Nanobody variants against a DsrE family protein

The target was a DsrE family protein from Saccharophagus degradans: MKWAVSLLLFISIGAWADSFKVVYHVNEPEKVKLLISSVEELLNVTPDSIIEVVVHGPGIIRLSKSDSGSSDVKALINRGVKVGACSISMLKRGLNPRLMVNGVVQLEQGGVFRVLELQKLGYYYIKI

The starting nanobody, numbered sequentially rather than by an antibody scheme, was: EVQLVESGGGLVQPGGSLRLSCAASGRDANKYVMGWYRQAPGKGRELVAGILIRTGRTGYADSVKGRFTISRDNAKNTLYLQMNSLRPEDTAVYYCAFWSKYSYDGPDEVYDYWGQGTLVTVSS

Predicted starting complex, target first:
């Protein structure tokens, strides 16, 4: 009787798999594709992970609807990844929110401050 | 809805100054950026200056840095553009604009509002 309970516990070991809270940070446009694949790889291994992406500087151009990678950005958002763009970076480039992939969040506090907020909440930090 | 009314345009000699005003009225629940765009004849609309409503941080086009200053009177919900050292290439219709932001907990829709424009002519 008690070892049957132990066997059930072995079967449910996968239910204790770790999940991570992670913030990915990128500022260079040429690295956004690598960031996307890195996030996808983490979610494939740990699908319950909570992920936020913070983009600032010139990298935000890769978040626009007109960008060739826009469908990949939308796919991340559809998987529950929060994708934020630094508002000052958008303003300097004339990128109003209508021009961004639907679901990209404007980070009015700025990208660096958003990263710091997330680290205070226990997020692991990955700079791409 | 937000309504935007520009004023202060006119004719000025090169090197002169003008101050544009934009009175904003209506609900501003999703208000994110207010700013000035301009459109010269035969050209596209371009950013001049903008201000993030929540933080007061500003951004300028390189062509106007050091000559133009954007500011906001929070009490009057009014946006200003102080234009100094005006040049003939600054001649354009100047538009006040307001942009909403995407809200994670709110509507999926992002929208913008534009005033009707005010003409600035800089000619010798």
């Amino acid at each position: 009787m008690k070892w049957a309970v132990s066997l059930l516990l072995f079967i449910s070991i996968g239910a204790w798999a770790d999940s991570f809270k992670v913030v990915y940070h990128v500022n260079e446009p040429e690295k956004v594709k690598l960031l996307i694949s890195s996030v996808e790889e983490l979610l494939n291994v740990t699908p319950d992970s909570i992920i936020e992406v913070v983009v600032h500087g010139p990298g935000i151009i890769r978040l626009s609807k007109s960008d060739s990678g826009s469908s990949d950005v939308k796919a991340l958002i559809n998987r529950g990844v929060k994708v934020g763009a630094c508002s000052i970076s958008m303003l300097k480039r004339g990128l109003n929110p209508r021009l961004m992939v639907n679901g990209v969040v404007q980070l009015e506090q700025g990208g660096v401050f958003r990263v710091l907020e997330l680290q205070k909440l226990g997020y692991y930090y990955i700079k791409i | 809805e937000v309504q935007l009314v520009e004023s202060g345009g006119g004719l000025v000699q090169p090197g002169g100054s003008l101050r544009l005003s934009c009175a904003a009225s209506g609900r501003d629940a999703n208000k994110y950026v207010m700013g000035w765009y301009r459109q010269a004849p035969g050209k596209g609309r371009e950013l001049v200056a903008g201000i993030l409503i929540r933080t007061g941080r500003t951004g300028y086009a390189d062509s106007v840095k050091g000559r133009f200053t954007i500011s906001r009177d929070n009490a009057k919900n009014t946006l200003y553009l102080q234009m100094n050292s005006l040049r003939p290439e600054d001649t354009a219709v100047y538009y006040c604009a307001f942009w909403s932001k995407y809200s994670y907990d709110g509507p999926d829709e992002v929208y913008d509002y534009w005033g009707q424009g005010t003409l600035v002519t800089v000619s010798s």

All structures and effects described here were computed, and none was confirmed by experiment.

1. The first variant combined Y32S, L52H and W99H and scored far below the starting design. In the starting nanobody, Y32 in CDR1 hydrogen-bonded to target S87 and lay against P97, Q106 and E108. L52 in CDR2 touched target S87 and I88, while W99 in CDR3 covered target L95, N96 and P97. The variant could not be placed reliably on the target. Losing so much nonpolar surface was a plausible cause, though no single substitution could be blamed.

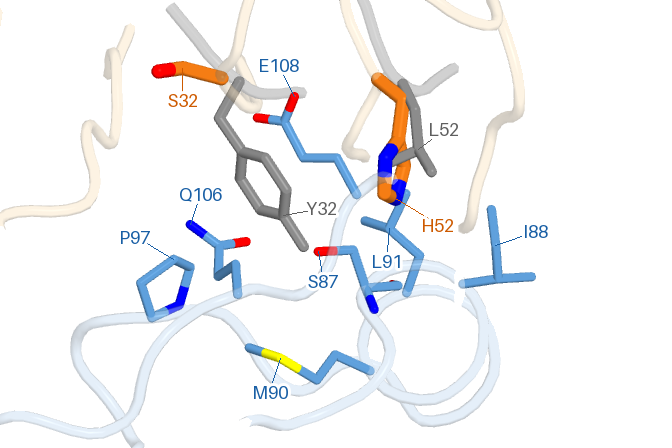
Binder substitutions L52H and Y32S near target S87, I88, P97 and Q106, with old side chains gray, new ones orange and target residues blue. Each close-up shows one of several predicted models, with close polar atoms joined by dashes; the text goes by what most predictions agree on, which may be fewer bonds.

2. Y111K, in CDR3, was expected to hurt binding. The tyrosine had only grazed target R98, and the lysine variant had no dependable modelled position. A new positive charge near an arginine might have been unwelcome, but so marginal a contact explained little. The starting nanobody remained the working design.

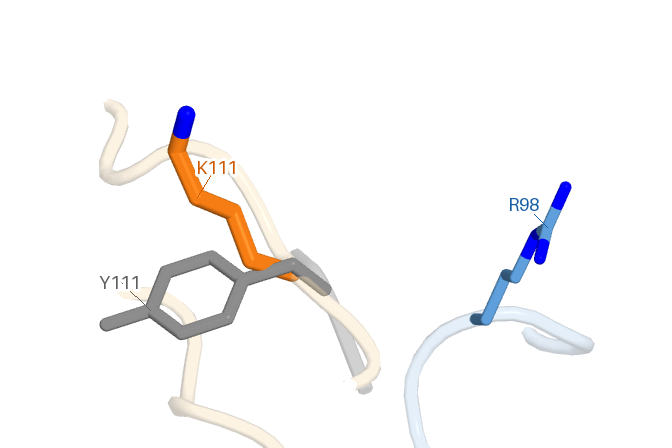
Binder Y111K beside target R98.

3. R54Y, in CDR2, was also disfavored by the calculation. R54 had rested against target E108, and with tyrosine there the binding arrangement became uncertain. Arginine offers a flexible, positively charged partner for glutamate, which a neutral ring probably could not replace.

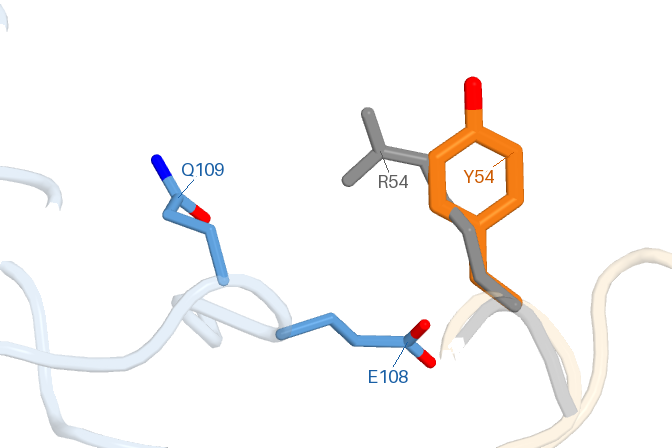
Binder R54Y near target E108 and Q109.

4. W99F was expected to give a much stronger binder. Tryptophan had contacted target L95, N96 and P97, whereas phenylalanine lay along N96, P97 and R98. Framework residue L47 also lost touch with target L91. Aromatic rings sit well against proline and the flat end of arginine, and the smaller ring may have fitted this patch more comfortably. As the only substitution, W99F accounted for the gain, and it entered the working design.

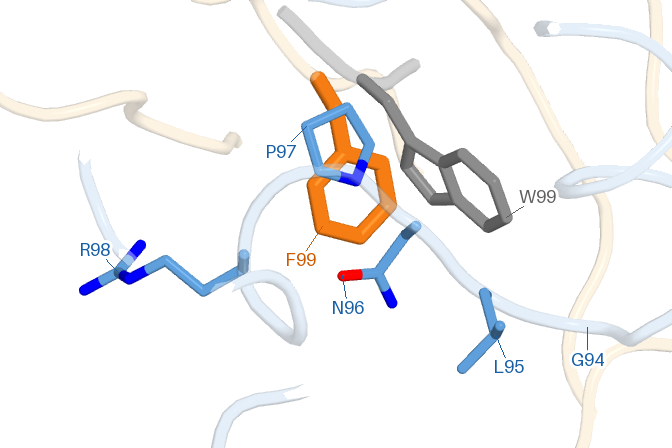
Binder W99F with target residues G94 through R98.

5. Y102V, in CDR3, was predicted to be strongly deleterious. Y102 had leaned on target G103 and V105 and made a backbone-mediated hydrogen bond to Q106. No trustworthy complex emerged with valine. The shorter side chain may have offered too little surface in this particular sequence context, but that could not be checked without a reliable structure.

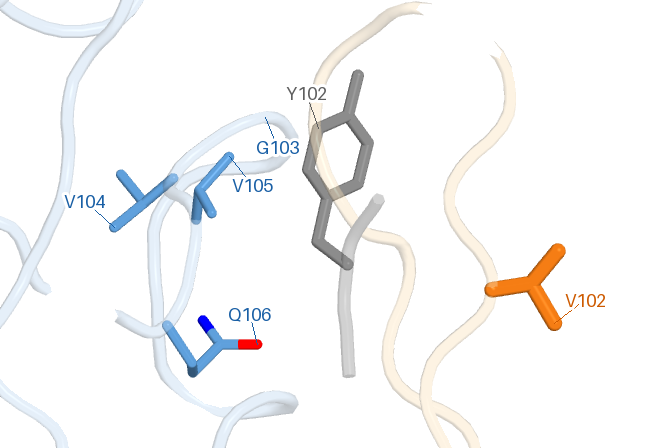
Binder Y102V near target G103 through Q106, with the variant overlaid on the earlier design's pose.

6. V33E, K101P and Y102V together scored far below the working design. V33 in CDR1 had brushed target L91 and P97, K101 in CDR3 had formed a salt bridge with target E108, and Y102 had lain by target G103 and V105. The variant's placement was unresolved. It brought a charge toward nonpolar residues and removed an ion pair, but Y102V alone had already been enough for a large drop.

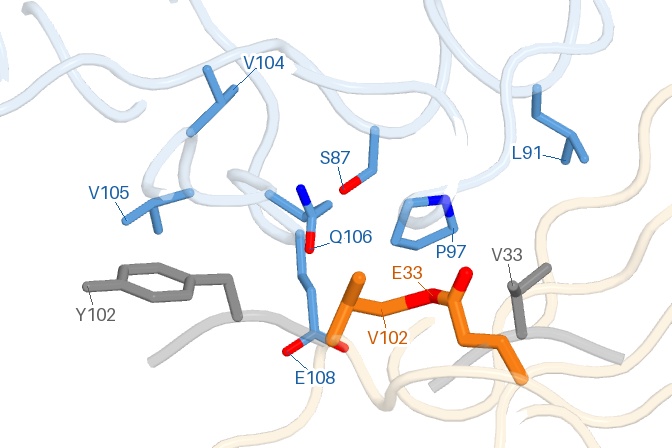
Binder Y102V and V33E near target L91, P97, V105 and Q106, overlaid on the earlier design's pose.

7. The calculation strongly disfavored the combination of K31I, S100T and Y102V. K31 in CDR1 had no persistent contact with the target, and S100 in CDR3 only skimmed target P97. Again no clear binding arrangement was found. The two peripheral substitutions did not compensate for Y102V, and their own effects remained unknown.

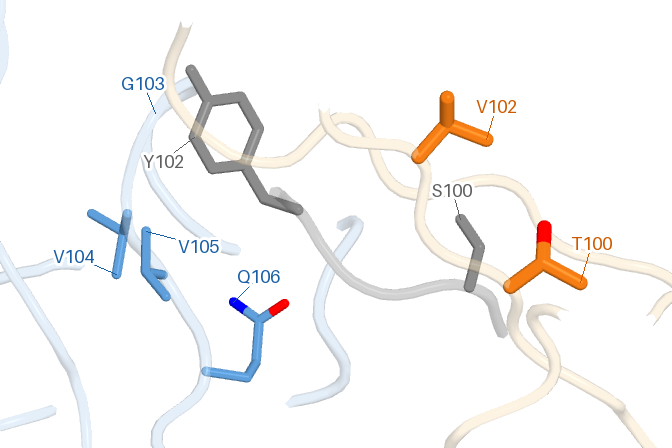
Binder Y102V and S100T near target G103 through Q106, overlaid on the earlier design's pose.

8. F99P with Y111T was expected to give a much weaker binder. F99 had covered target N96, P97 and R98, while Y111 had only just reached R98. The pair left no credible model of the complex. Proline removes the aromatic ring and restricts the backbone, making position 99 the likelier cause, although the two effects were not separated.

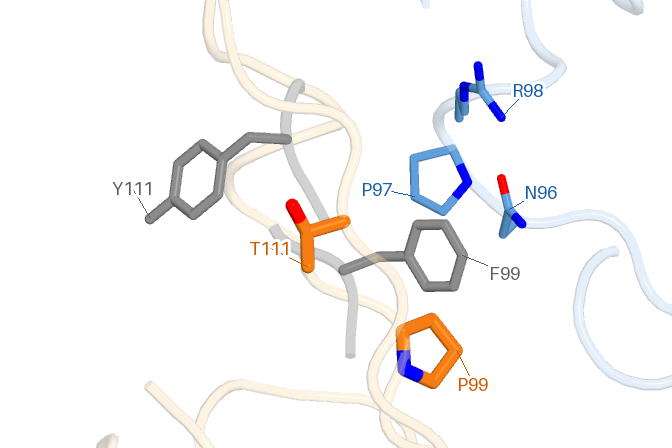
Binder F99P and Y111T beside target N96, P97 and R98.

9. L52G, R54K and Y102R were predicted to be highly deleterious as a set. In the working design, L52 nestled against target S87, I88 and L91, R54 formed a salt bridge with target E108, and Y102 touched target G103 and V105. The variant could not be positioned with confidence. Lysine preserved the charge at 54, but glycine stripped away a hydrophobic side chain and arginine put a charge by a nonpolar patch. Any of the three might have contributed.

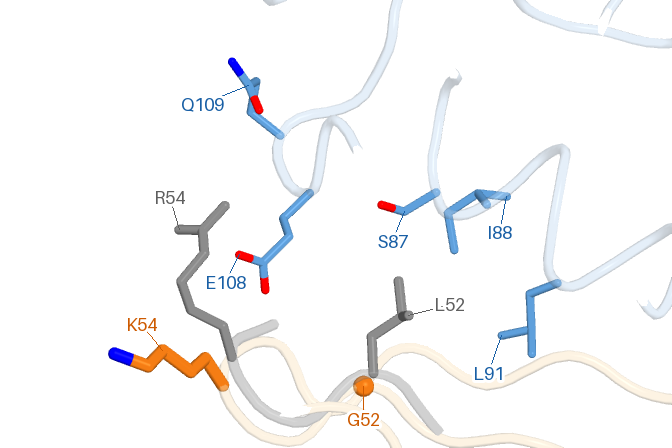
Binder L52G and R54K near target S87, I88, L91 and E108, overlaid on the earlier design's pose.

10. S103T, in CDR3, was expected to hurt considerably. Serine had made no lasting target contact, and threonine only brushed target V105. The larger differences lay elsewhere: binder L47 regained target L91, but Y32 lost its hydrogen bond to target S87 and its contacts with P97 and Q106. In this background, the added methyl group may have shifted the fit enough to dislodge Y32.

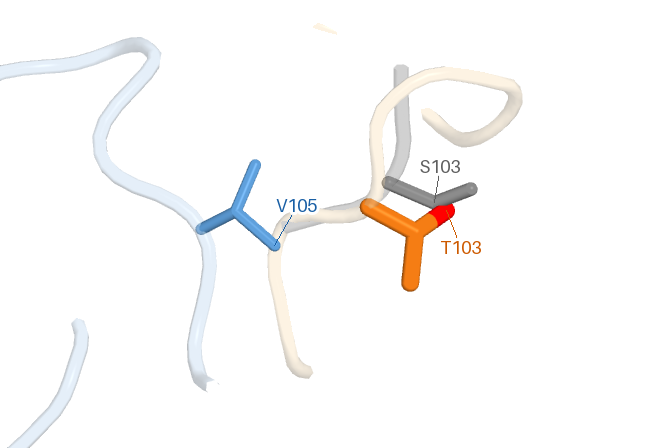
Binder S103T beside target V105.

11. A29P, Y102V and Y111K together scored above the working design. Position 29 in CDR1 made no regular target contact with either residue, and K111 grazed target R98 as tyrosine had. V102 touched target G103, V104 and V105 and kept the hydrogen bond to Q106. Nearby, binder Y104 gained a hydrogen bond to target E52 and a contact with V83, although binder R57 came close to the like charge of target K92. Y102V and Y111K had each been disfavored alone, so their effects evidently depended on context. Proline may have stiffened CDR1 helpfully, but it was never tested alone, and the contacts did not settle the cause. All three substitutions were carried forward.

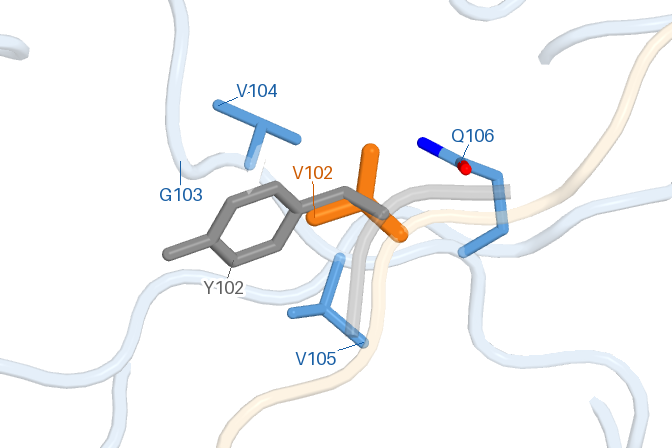
Binder Y102V alongside target G103, V104, V105 and Q106.

12. Y32P, L52N and Y104F were jointly expected to weaken binding greatly. Y32 and L52 had held the area around target S87. Y104 in CDR3 had lain against target E52, K82, V83 and V105, hydrogen-bonding to E52 and the backbone of G84. No convincing arrangement remained. Phenylalanine lacks the hydroxyl suited to such bonds, but the simultaneous loss of the ring at 32 and the leucine at 52 prevented assigning the drop to it.

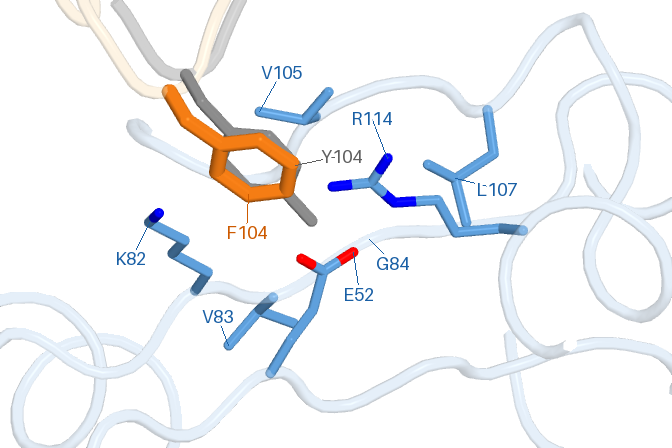
Binder Y104F among target E52, K82, V83, G84 and V105.

13. K101P alone scored far below the working design. The lysine's salt bridge to target E108 gave way to a faint contact between proline and target Q106. Binder L52 and I53 picked up contacts with E108, including a backbone hydrogen bond from I53, while Y32 lost its hold on target S87 and P97. As in variant 10, a CDR3 substitution seemed to unseat Y32, which may have mattered as much as the missing charge.

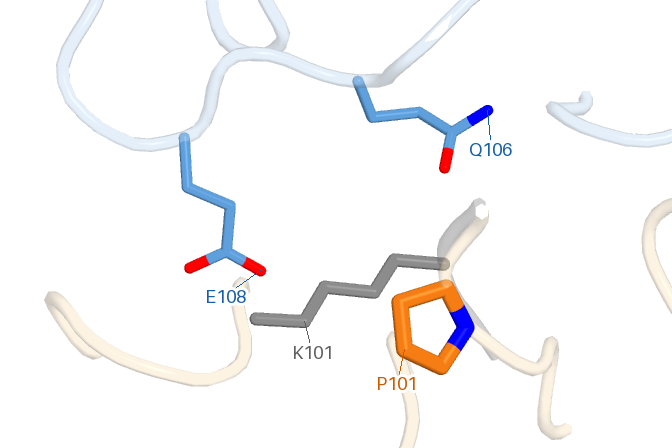
Binder K101P near target Q106 and E108.

14. G106N and V110S, both in CDR3, were predicted to be beneficial together. Position 106 had no stable target contact before or after. S110 kept the valine's contacts with target P97 and R98, including a backbone hydrogen bond to R98. Binder E109 gained a salt bridge to target R98, and K101 settled against target E108. V102 lost target G103 but added a backbone-to-backbone hydrogen bond with Q106. The benefit may therefore have come from a better-seated loop, with neither substitution separately credited. Both joined the working design.

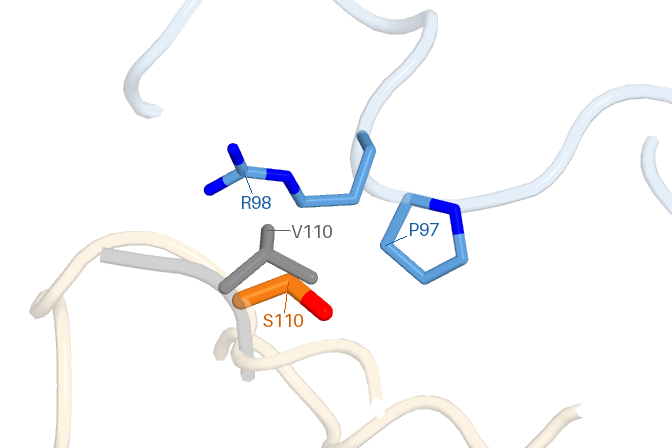
Binder V110S beside target P97 and R98.

15. K101P with S103T was predicted to be roughly neutral. Proline gave up the salt bridge to target E108 and only lightly touched Q106 and E108, while threonine brushed target V105 just as serine had. Each substitution had been strongly disfavored alone in an earlier background. Here no loss of Y32 contacts appeared, suggesting that the revised loop, or the pairing itself, accommodated them and that the K101 salt bridge was dispensable in this setting. The working design stayed unchanged.

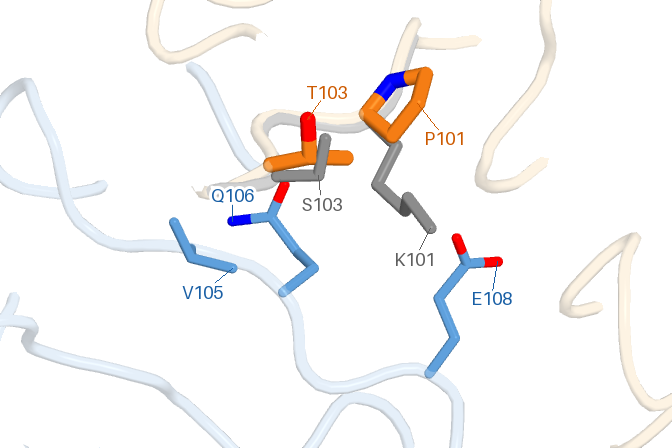
Binder K101P and S103T near target V105, Q106 and E108.

The best design overall was variant 14, carrying A29P, W99F, Y102V, G106N, V110S and Y111K. It had a confidently modelled interface and was expected to be a much stronger binder than the starting nanobody.

Its sequence was: EVQLVESGGGLVQPGGSLRLSCAASGRDPNKYVMGWYRQAPGKGRELVAGILIRTGRTGYADSVKGRFTISRDNAKNTLYLQMNSLRPEDTAVYYCAFFSKVSYDNPDESKDYWGQGTLVTVSS

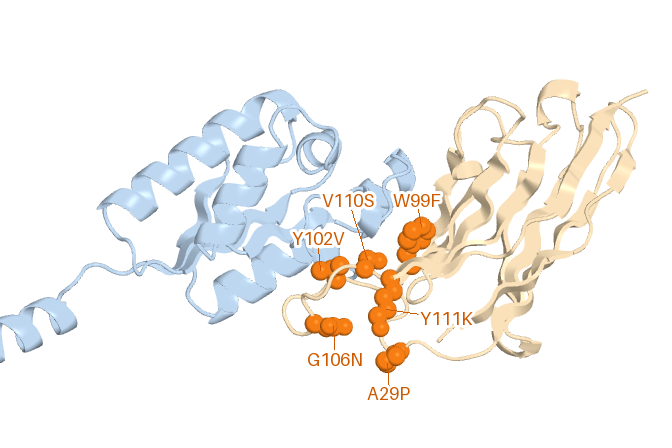
The final complex, with the target pale blue, the binder pale orange and side chains differing from the start shown as orange spheres.

The predictions favored an aromatic ring at binder position 99 over target N96, P97 and R98, with phenylalanine preferred to tryptophan. Around target R98, the best model placed acidic binder residues E109 and D112 and a small serine at 110. It also used Y32 for a hydrogen bond and ring contacts around target S87, and hydrophobic L52 against I88 and L91. Target E108 was met by positive side chains at binder 54 and 101, although the lysine was replaceable in one context. Along target V105 and Q106, the favored arrangement had valine at binder 102 with backbone hydrogen bonding, while the ring and hydroxyl of Y104 suited target E52 and K82 through G84.

The calculations argued against tyrosine at 54, combinations that stripped ring or hydrophobic surface from 32, 52 or 99, and CDR3 substitutions that pulled Y32 away from the target. Substitutions at 101, 102, 103 and 111 were all disfavored alone yet tolerated in particular combinations, so each needed judging within the whole sequence.